Antibody Fv variants against a helix-turn-helix family protein

The target is a helix-turn-helix family protein from Carnobacterium maltaromaticum LMA28.

Target sequence: MGGVGTGNREGRTVTSEPTLENVRMGDDSKWVPQRVTEADVEIGQALAAARERAGMQVREAAEASGIDKSVVTRIELGQRPCRVAELAALADAYGVDRVALFHAATAEI

Starting Fv, numbered sequentially along each chain: VH: EVQLVQSGAEVKKPGSSVKVSCKASGYTFNRRSISWVRQAPGQGLEWMGVIYFYNGKTNYAQKFQGRVTITADESTSTAYMELSSLRSEDTAVYYCARYGPPRPDGGYYWGQGTLVTVSS VL: NFMLTQPHSVSESPGKTVTISCTRSSGSILYGFVQWYQQRPGSAPTTVIYEGSKRPSGVPDRFSGSIDSSSNSASLTISGLKTEDEADYYCQSFDFKTRLDVFGGGTKLTVL

The predicted pose of the binder on its target:
């Protein structure tokens, strides 16, 4: 559970020991990410349209933006929120104004 | 530098089909889309549809759905637009166009146009 | 789908300034990248403005574009009008939801 949402913290050793205080969850406990919303789906669809309009494959967008290919894909599918810095990097990769891409990406929110 | 060169003018009878070609030159052809836009005499620009070369997908304006087919041959850097069941209202100049490369240019780069005349 | 509405015609004298409007019917004008094309008689269109206000290489700086969110419109402004500016002008935007391009009806500019 916790490590997925704070993976960057795992790049640095924290002094706290892993605790054995993990409590058992009920039998119906499932690891369902709740960190995306319908707004993220709309943003992702608009970003996919912007990439297609720029004539780029996902791999090319990833290379030009410095964002991992799997992250670009998940952002476009609405499975991961797009960070502001990632939006800016994608705008630069697509050769469009950052503010204009922001407006286009948020049009249906 | 992007250049789009279209096939020559055509005269067609109603009920027939026309296929217009658009040959692109430039290093980014296979990474960009080609759109087709027509202009009837004395009228404005009317978007017909697009093909994306990286995956071959097309999207058509609803008005032309079922009558227009846009294709591409990446090996020759050529896009094609075929319009079927022609009527006199289809008399127009047909342009191919592509959106420019990423910075510093945007907007469409246009072919020279192809006049298609449909007369009985 | 949205529509882009332009005046049918505008005219102005050489050396003066003209502004051509492009009003979006639904949804915000900010939500699409607005382009402007110039078309002289018998010629293919050429881009004079893209992404609301940017000029392609070779387009004189007397051509400028702007967006006004309060009137939900884009504008093309041509200062220092020259007789060669006499042409039809079209705005165009992209609908990110439907992935369709939308053109305005066009504006005939006469330079008298």
């Amino acid at each position: 559970m916790g490590g997925v949402g704070t993976g960057n913290r795992e790049g640095r050793t924290v002094t706290s020991e892993p605790t054995l205080e993990n409590v058992r969850m009920g039998d119906d406990s499932k690891w369902v990410p709740q960190r995306v919303t319908e707004a993220d789906v709309e943003i992702g669809q608009a970003l996919a349209a912007a990439r297609e309009r720029a004539g780029m494959q996902v791999r090319e967008a990833a290379e030009a933006s410095g964002i991992d290919k799997s992250v670009v894909t998940r952002i476009e599918l609405g499975q991961r929120p797009c960070r502001v810095a990632e939006l800016a990097a994608l705008a630069d990769a697509y050769g469009v104004d950052r503010v204009a891409l922001f407006h286009a990406a948020t049009a249906e929110i | 530098e992007v250049q789009l060169v279209q096939s020559g003018a055509e005269v067609k009878k109603p009920g027939s089909s026309v296929k217009v070609s658009c040959k692109a030159s430039g290093y980014t052809f296979n990474r960009r889309s080609i759109s087709w836009v027509r202009q009837a005499p004395g009228q404005g620009l009317e978007w017909m549809g697009v093909i994306y070369f990286y995956n071959g997908k097309t999207n058509y304006a609803q008005k032309f759905q079922g009558r227009v087919t846009i294709t591409a041959d990446e090996s020759t850097s050529t896009a094609y637009m075929e319009l079927s069941s022609l009527r006199s209202e289809d008399t127009a100049v047909y342009y191919c166009a592509r959106y420019g490369p990423p910075r510093p240019d945007g907007g469409y780069y246009w072919g020279q146009g192809t006049l298609v005349t449909v007369s009985s | 789908n949205f529509m882009l509405t332009q005046p049918h015609s505008v005219s102005e004298s050489p050396g003066k300034t003209v502004t051509i409007s492009c009003t979006r019917s639904s949804g915000s004008i900010l939500y699409g990248f607005v382009q402007w094309y110039q078309q002289r008689p018998g010629s293919a269109p050429t881009t004079v403005i893209y992404e609301g206000s940017k000029r392609p290489s070779g387009v004189p700086d007397r051509f400028s574009g702007s967006i006004d969110s309060s009137s939900n419109s884009a504008s093309l402004t041509i200062s220092g009008l020259k007789t060669e500016d006499e042409a039809d002008y079209y705005c165009q935007s992209f609908d990110f939801k439907t992935r369709l391009d939308v053109f305005g009806g066009g504006t005939k500019l006469t330079v008298l």

All structures and binding effects described here are computed predictions, not laboratory measurements.

The first variant carries heavy S33P in CDR-H1, and its predicted affinity for the target is far higher. Heavy Ser33 has no lasting contact, whereas the proline rests against target Arg53 and may also stiffen the loop in a useful shape. Elsewhere, light Lys54 gains a salt bridge to target Asp97, and light Tyr31 trades target His103 for Glu108. The edit is carried forward.

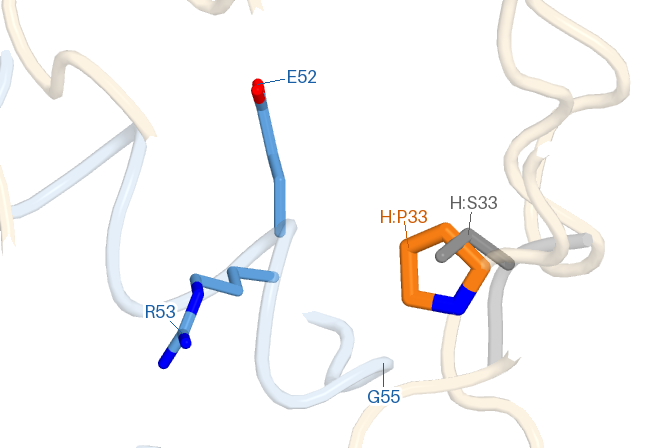
Heavy S33P, with the old side chain in gray, the new one in orange and target Glu52, Arg53 and Gly55 in blue. Dashes in these pictures mark polar contacts in a single prediction; the discussion ignores those that don't recur across predictions.

According to the prediction, heavy P33S/P102E makes the binder worse at holding the target. Returning to serine removes the contact with target Arg53, and the glutamate in CDR-H3 gives up the packing of heavy Pro102 against target Gly95. Losing both prolines may loosen the loops, and neither edit is kept.

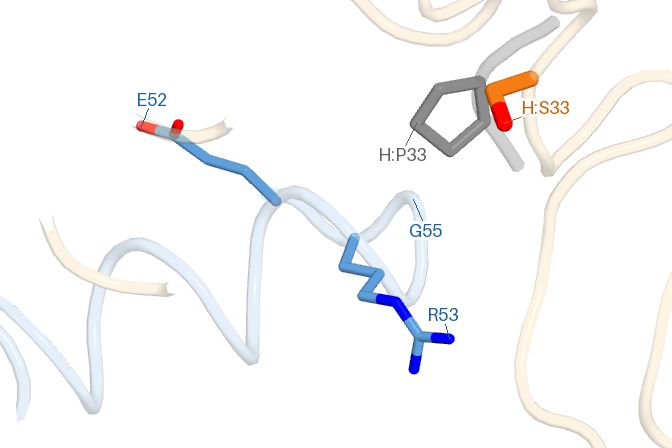
Heavy P33S beside target Glu52, Arg53 and Gly55.

Against the best design so far, heavy P33T/light F33L is predicted to give a poorer binder. The threonine still lies against target Arg53. Light Phe33 in CDR-L1 spans target Arg53, Val96, Ala100 and Leu101, while the smaller leucine reaches only Val96. Lost rigidity or thinner hydrophobic packing could be responsible, and both edits are dropped.

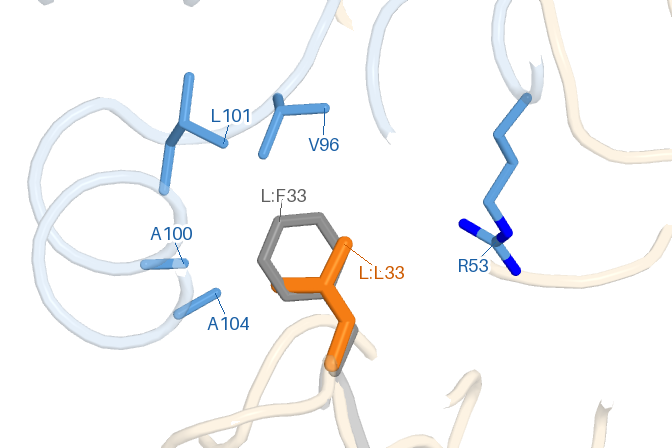
Light F33L among target Arg53, Val96, Ala100, Leu101 and Ala104.

The heavy R32Y/light K54R variant is expected to bind less avidly than the best design so far. In CDR-H1, the tyrosine keeps the original contact with target Ala54 and adds Gly55. In CDR-L2, the new arginine only grazes target Asp97, with which the lysine forms a salt bridge. That loss is a plausible cost, though neither edit is tested alone. The pair is set aside.

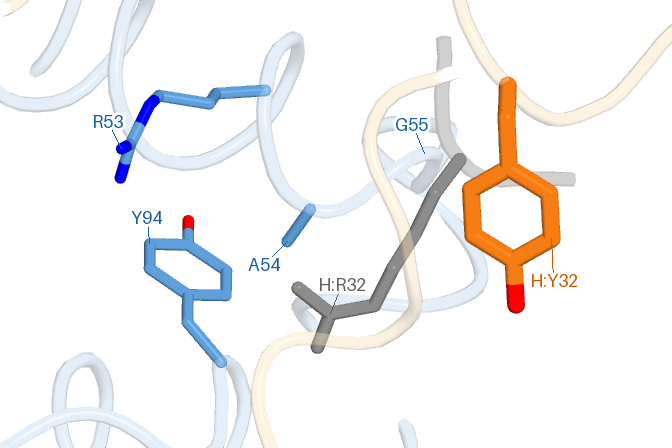
Heavy R32Y near target Arg53, Ala54, Gly55 and Tyr94.

Following heavy P33Q, the target is predicted to be bound less well than by the best design so far. The glutamine hydrogen-bonds to the backbone of target Arg53, but the binder shifts. Light Asp101 gains a salt bridge to that arginine, while heavy Arg32 and light Lys54 lose their packing against target Ala54 and Asp97, respectively. New polar contacts apparently cannot replace the fit of the proline, which stays.

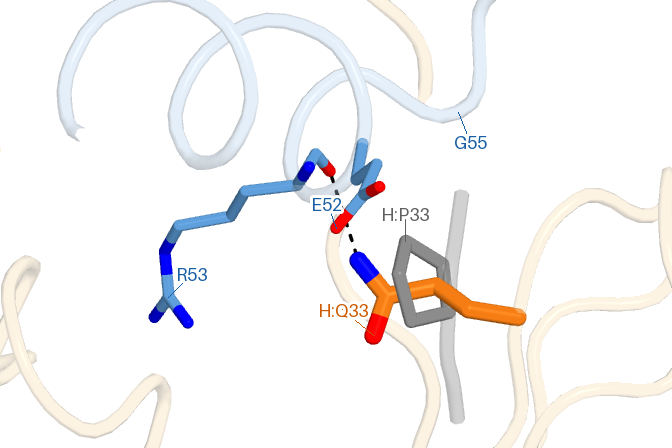
Heavy P33Q beside target Glu52, Arg53 and Gly55.

With light K97E in CDR-L3, computed affinity decreases relative to the best design so far. The lysine forms salt bridges with target Glu42 and Glu108. Glutamate puts a negative charge near both, probably turning attraction into repulsion, so the lysine is retained.

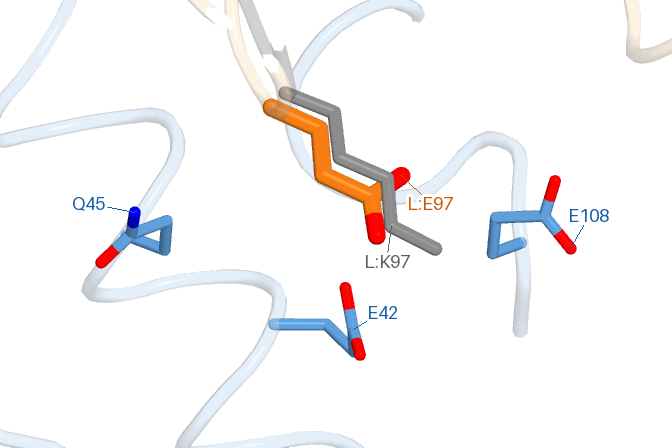
Light K97E with target Glu42, Gln45 and Glu108.

After heavy Y99Q in CDR-H3, predicted affinity is about the same. The tyrosine packs against target Arg53, and the glutamine hydrogen-bonds to it instead. Arginine offers both a packing surface and hydrogen-bond donors, so one interaction may stand in for the other. The edit is not adopted.

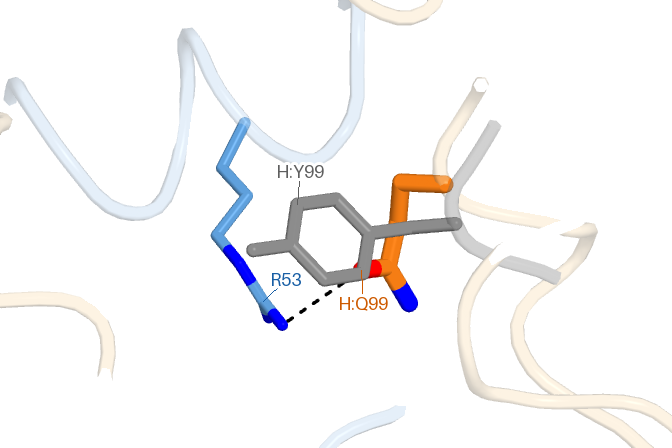
Heavy Y99Q next to target Arg53.

In the prediction, light F33L alone makes the binder about as good at holding the target as before. Leucine keeps target Val96 and Ala100 but loses Arg53 and Leu101, while light Phe96 exchanges target Arg53 for Leu101. A smaller hydrophobic side chain seems sufficient here, which suggests that the earlier heavy P33T/light F33L loss comes from the threonine or the combination. Light Phe33 stays.

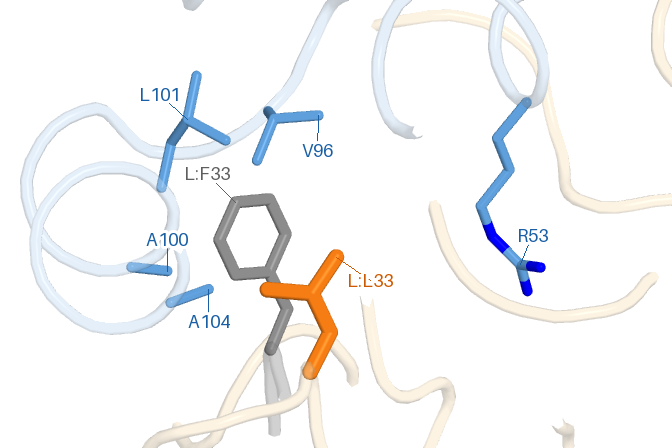
Light F33L with target Arg53, Val96, Ala100, Leu101 and Ala104.

Compared with the best design so far, light L30N/F33H is predicted to leave a much poorer binder. The asparagine touches target His103 as the leucine does, but the histidine retains only target Ala100 from the patch the phenylalanine covers. Light Glu51 also loses target Val96 and its hydrogen bond to the Asp97 backbone, and light Phe96 loses target Arg53. Polar residues in CDR-L1 probably suit this largely hydrophobic surface badly, although the two effects cannot be separated. Both edits are discarded.

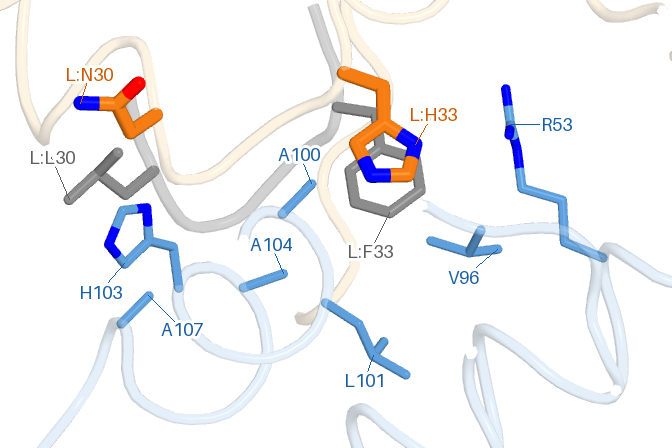
Light L30N/F33H facing target Arg53, Val96, Ala100, Leu101 and His103.

The heavy R32N variant is expected to bind much as the best design so far does. Heavy Arg32 packs against target Ala54, whereas asparagine only brushes Ala54 and Gly55. Light Lys97 also loses its salt bridge to target Glu108. Neither contact appears essential, and the arginine remains.

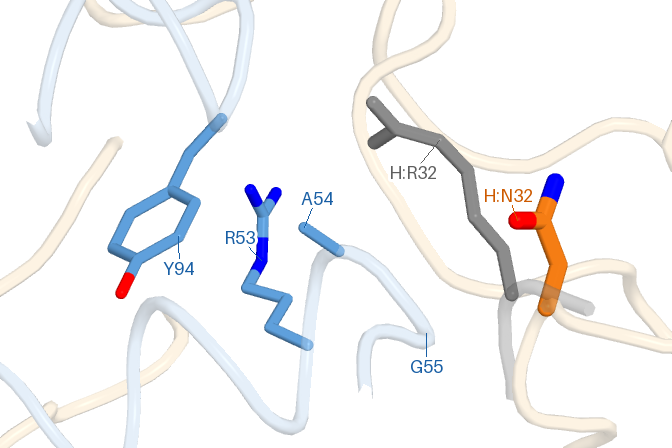
Heavy R32N near target Arg53, Ala54, Gly55 and Tyr94.

Following light S28I in CDR-L1, the target is predicted to be bound better than by the best design so far. Serine hardly reaches target Ala107, while the larger, nonpolar isoleucine packs against this helical residue, plausibly extending the hydrophobic interface. Light Leu30 and Phe33 both pick up target Ala104, and light Arg99 hydrogen-bonds to the backbone of target Gln45. In exchange, light Tyr31 leaves target Ala107 and Glu108, and light Phe33 leaves target Leu101. The edit is carried forward with heavy S33P.

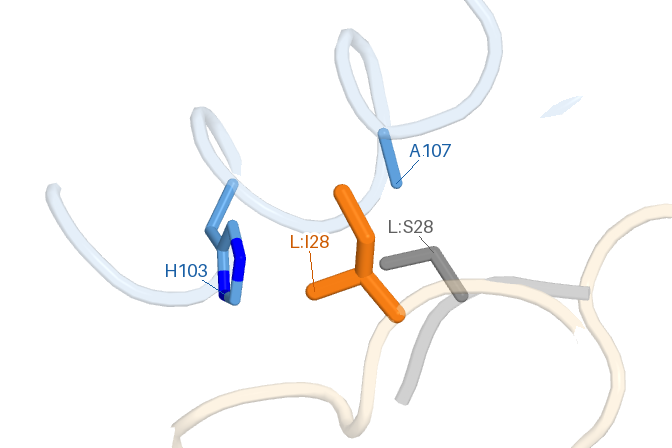
Light S28I beside target His103 and Ala107.

After heavy R32K/Y54I, modelled affinity is essentially that of the best design so far. Lysine takes over the arginine's contact with target Ala54, and in CDR-H2 isoleucine covers target Gly55, Met56 and Gln57 as the tyrosine does. The preserved packing may explain the tie, and neither edit is kept.

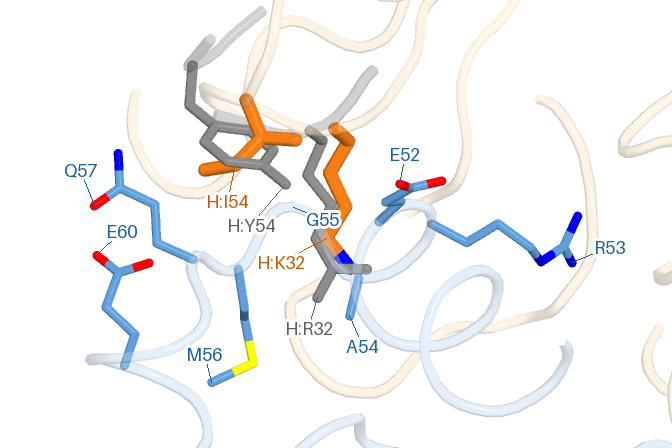
Heavy R32K/Y54I along target Ala54, Gly55, Met56 and Gln57.

The prediction for light F94L in CDR-L3 is a weaker hold on the target. The phenylalanine ring lies against target Arg53, which leucine scarcely reaches, and nearby light Phe96 loses target Ala50. The ring's length and flat face seem to matter here, so it stays.

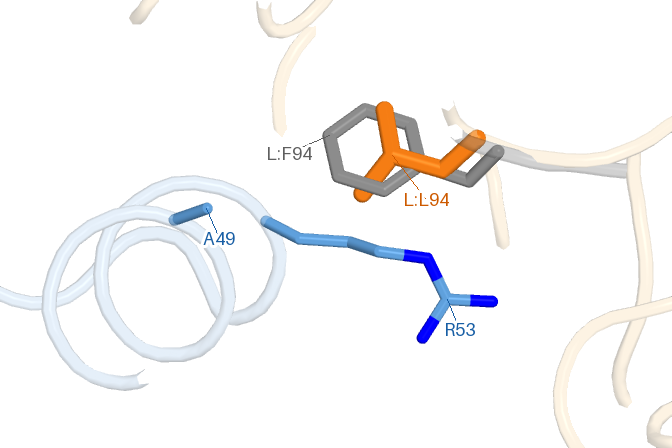
Light F94L with target Ala49 and Arg53.

Against the best design so far, heavy Y54F is predicted to leave binding about unchanged. Phenylalanine keeps the tyrosine's packing against target Gly55, Met56 and Gln57, and adds contact with Glu52 and a backbone hydrogen bond to Gln57. The hydroxyl looks dispensable, but the added contacts bring no clear gain, and the edit is not adopted.

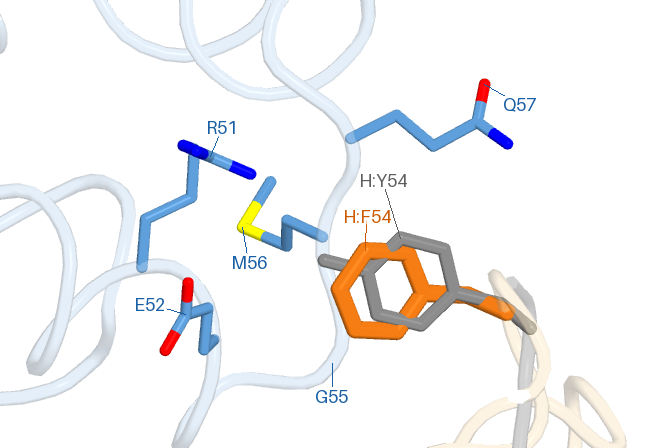
Heavy Y54F beside target Glu52, Gly55, Met56 and Gln57.

The heavy Y52R/light Y31S variant is expected to bind more avidly than the best design so far. In CDR-H2, arginine preserves the tyrosine's packing against target Glu52 and adds a salt bridge. In CDR-L1, serine gives up packing against target Val99, Ala100 and His103 and a backbone hydrogen bond to His103, which it now only skims. Heavy Pro33 moves from target Arg53 to Gly55, heavy Pro102 loses target Gly95, and light Arg99 gains target Ala48. The new charge pair is a plausible source of the gain, but neither edit is tested alone. Both are kept.

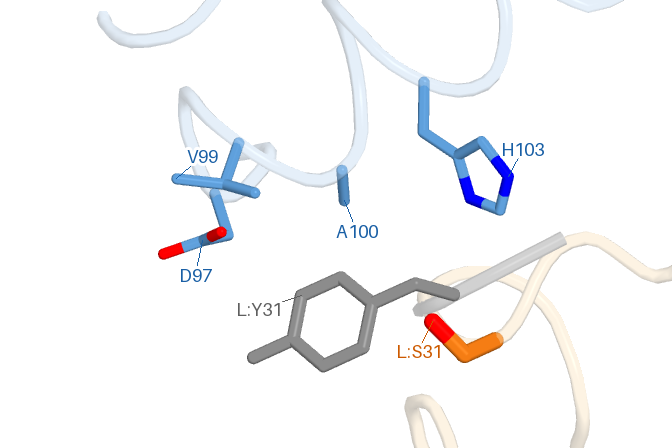
Light Y31S near target Asp97, Val99, Ala100 and His103.

The best design overall combines heavy S33P/Y52R with light S28I/Y31S. It is predicted to bind far better than the starting Fv, and its interface is modelled with confidence.

Final sequence: VH: EVQLVQSGAEVKKPGSSVKVSCKASGYTFNRRPISWVRQAPGQGLEWMGVIRFYNGKTNYAQKFQGRVTITADESTSTAYMELSSLRSEDTAVYYCARYGPPRPDGGYYWGQGTLVTVSS VL: NFMLTQPHSVSESPGKTVTISCTRSSGIILSGFVQWYQQRPGSAPTTVIYEGSKRPSGVPDRFSGSIDSSSNSASLTISGLKTEDEADYYCQSFDFKTRLDVFGGGTKLTVL

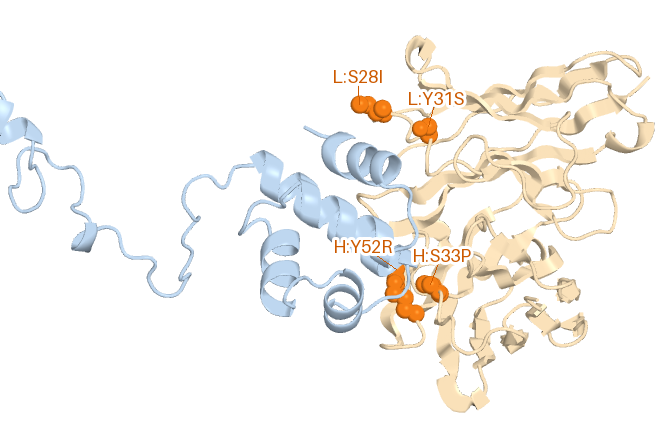
The final complex, with the target in pale blue, the binder in pale orange and the side chains that differ from the start as orange spheres.

The predictions favor a binder that covers the target's alanine-rich helical surface with hydrophobic side chains. Light Ile28 and Leu30 together cover target His103, Ala104 and Ala107, light Phe33 reaches target Val96 and Ala100, and light Phe96 sits over target Ala46, Ala49 and Ala50. Target Arg53 is flanked by light Phe33, light Phe94 and heavy Tyr99. Of these, light 94 prefers its ring to leucine, while light 33 tolerates leucine and heavy 99 glutamine. At heavy 33, proline is favored, probably for its shape more than for any single contact.

Around this core, the predictions favor positive charges facing the target's glutamates: heavy Arg52, heavy Lys57 and light Arg99 at target Glu52, and light Lys97 near target Glu42 and Glu108. Heavy 32 and 54 allow some variety, and light 31 can be small, at least alongside heavy Arg52. The changes they disfavor are replacing heavy Pro33, placing a negative charge at light 97, shrinking light Phe94, and making light 30 and 33 polar together.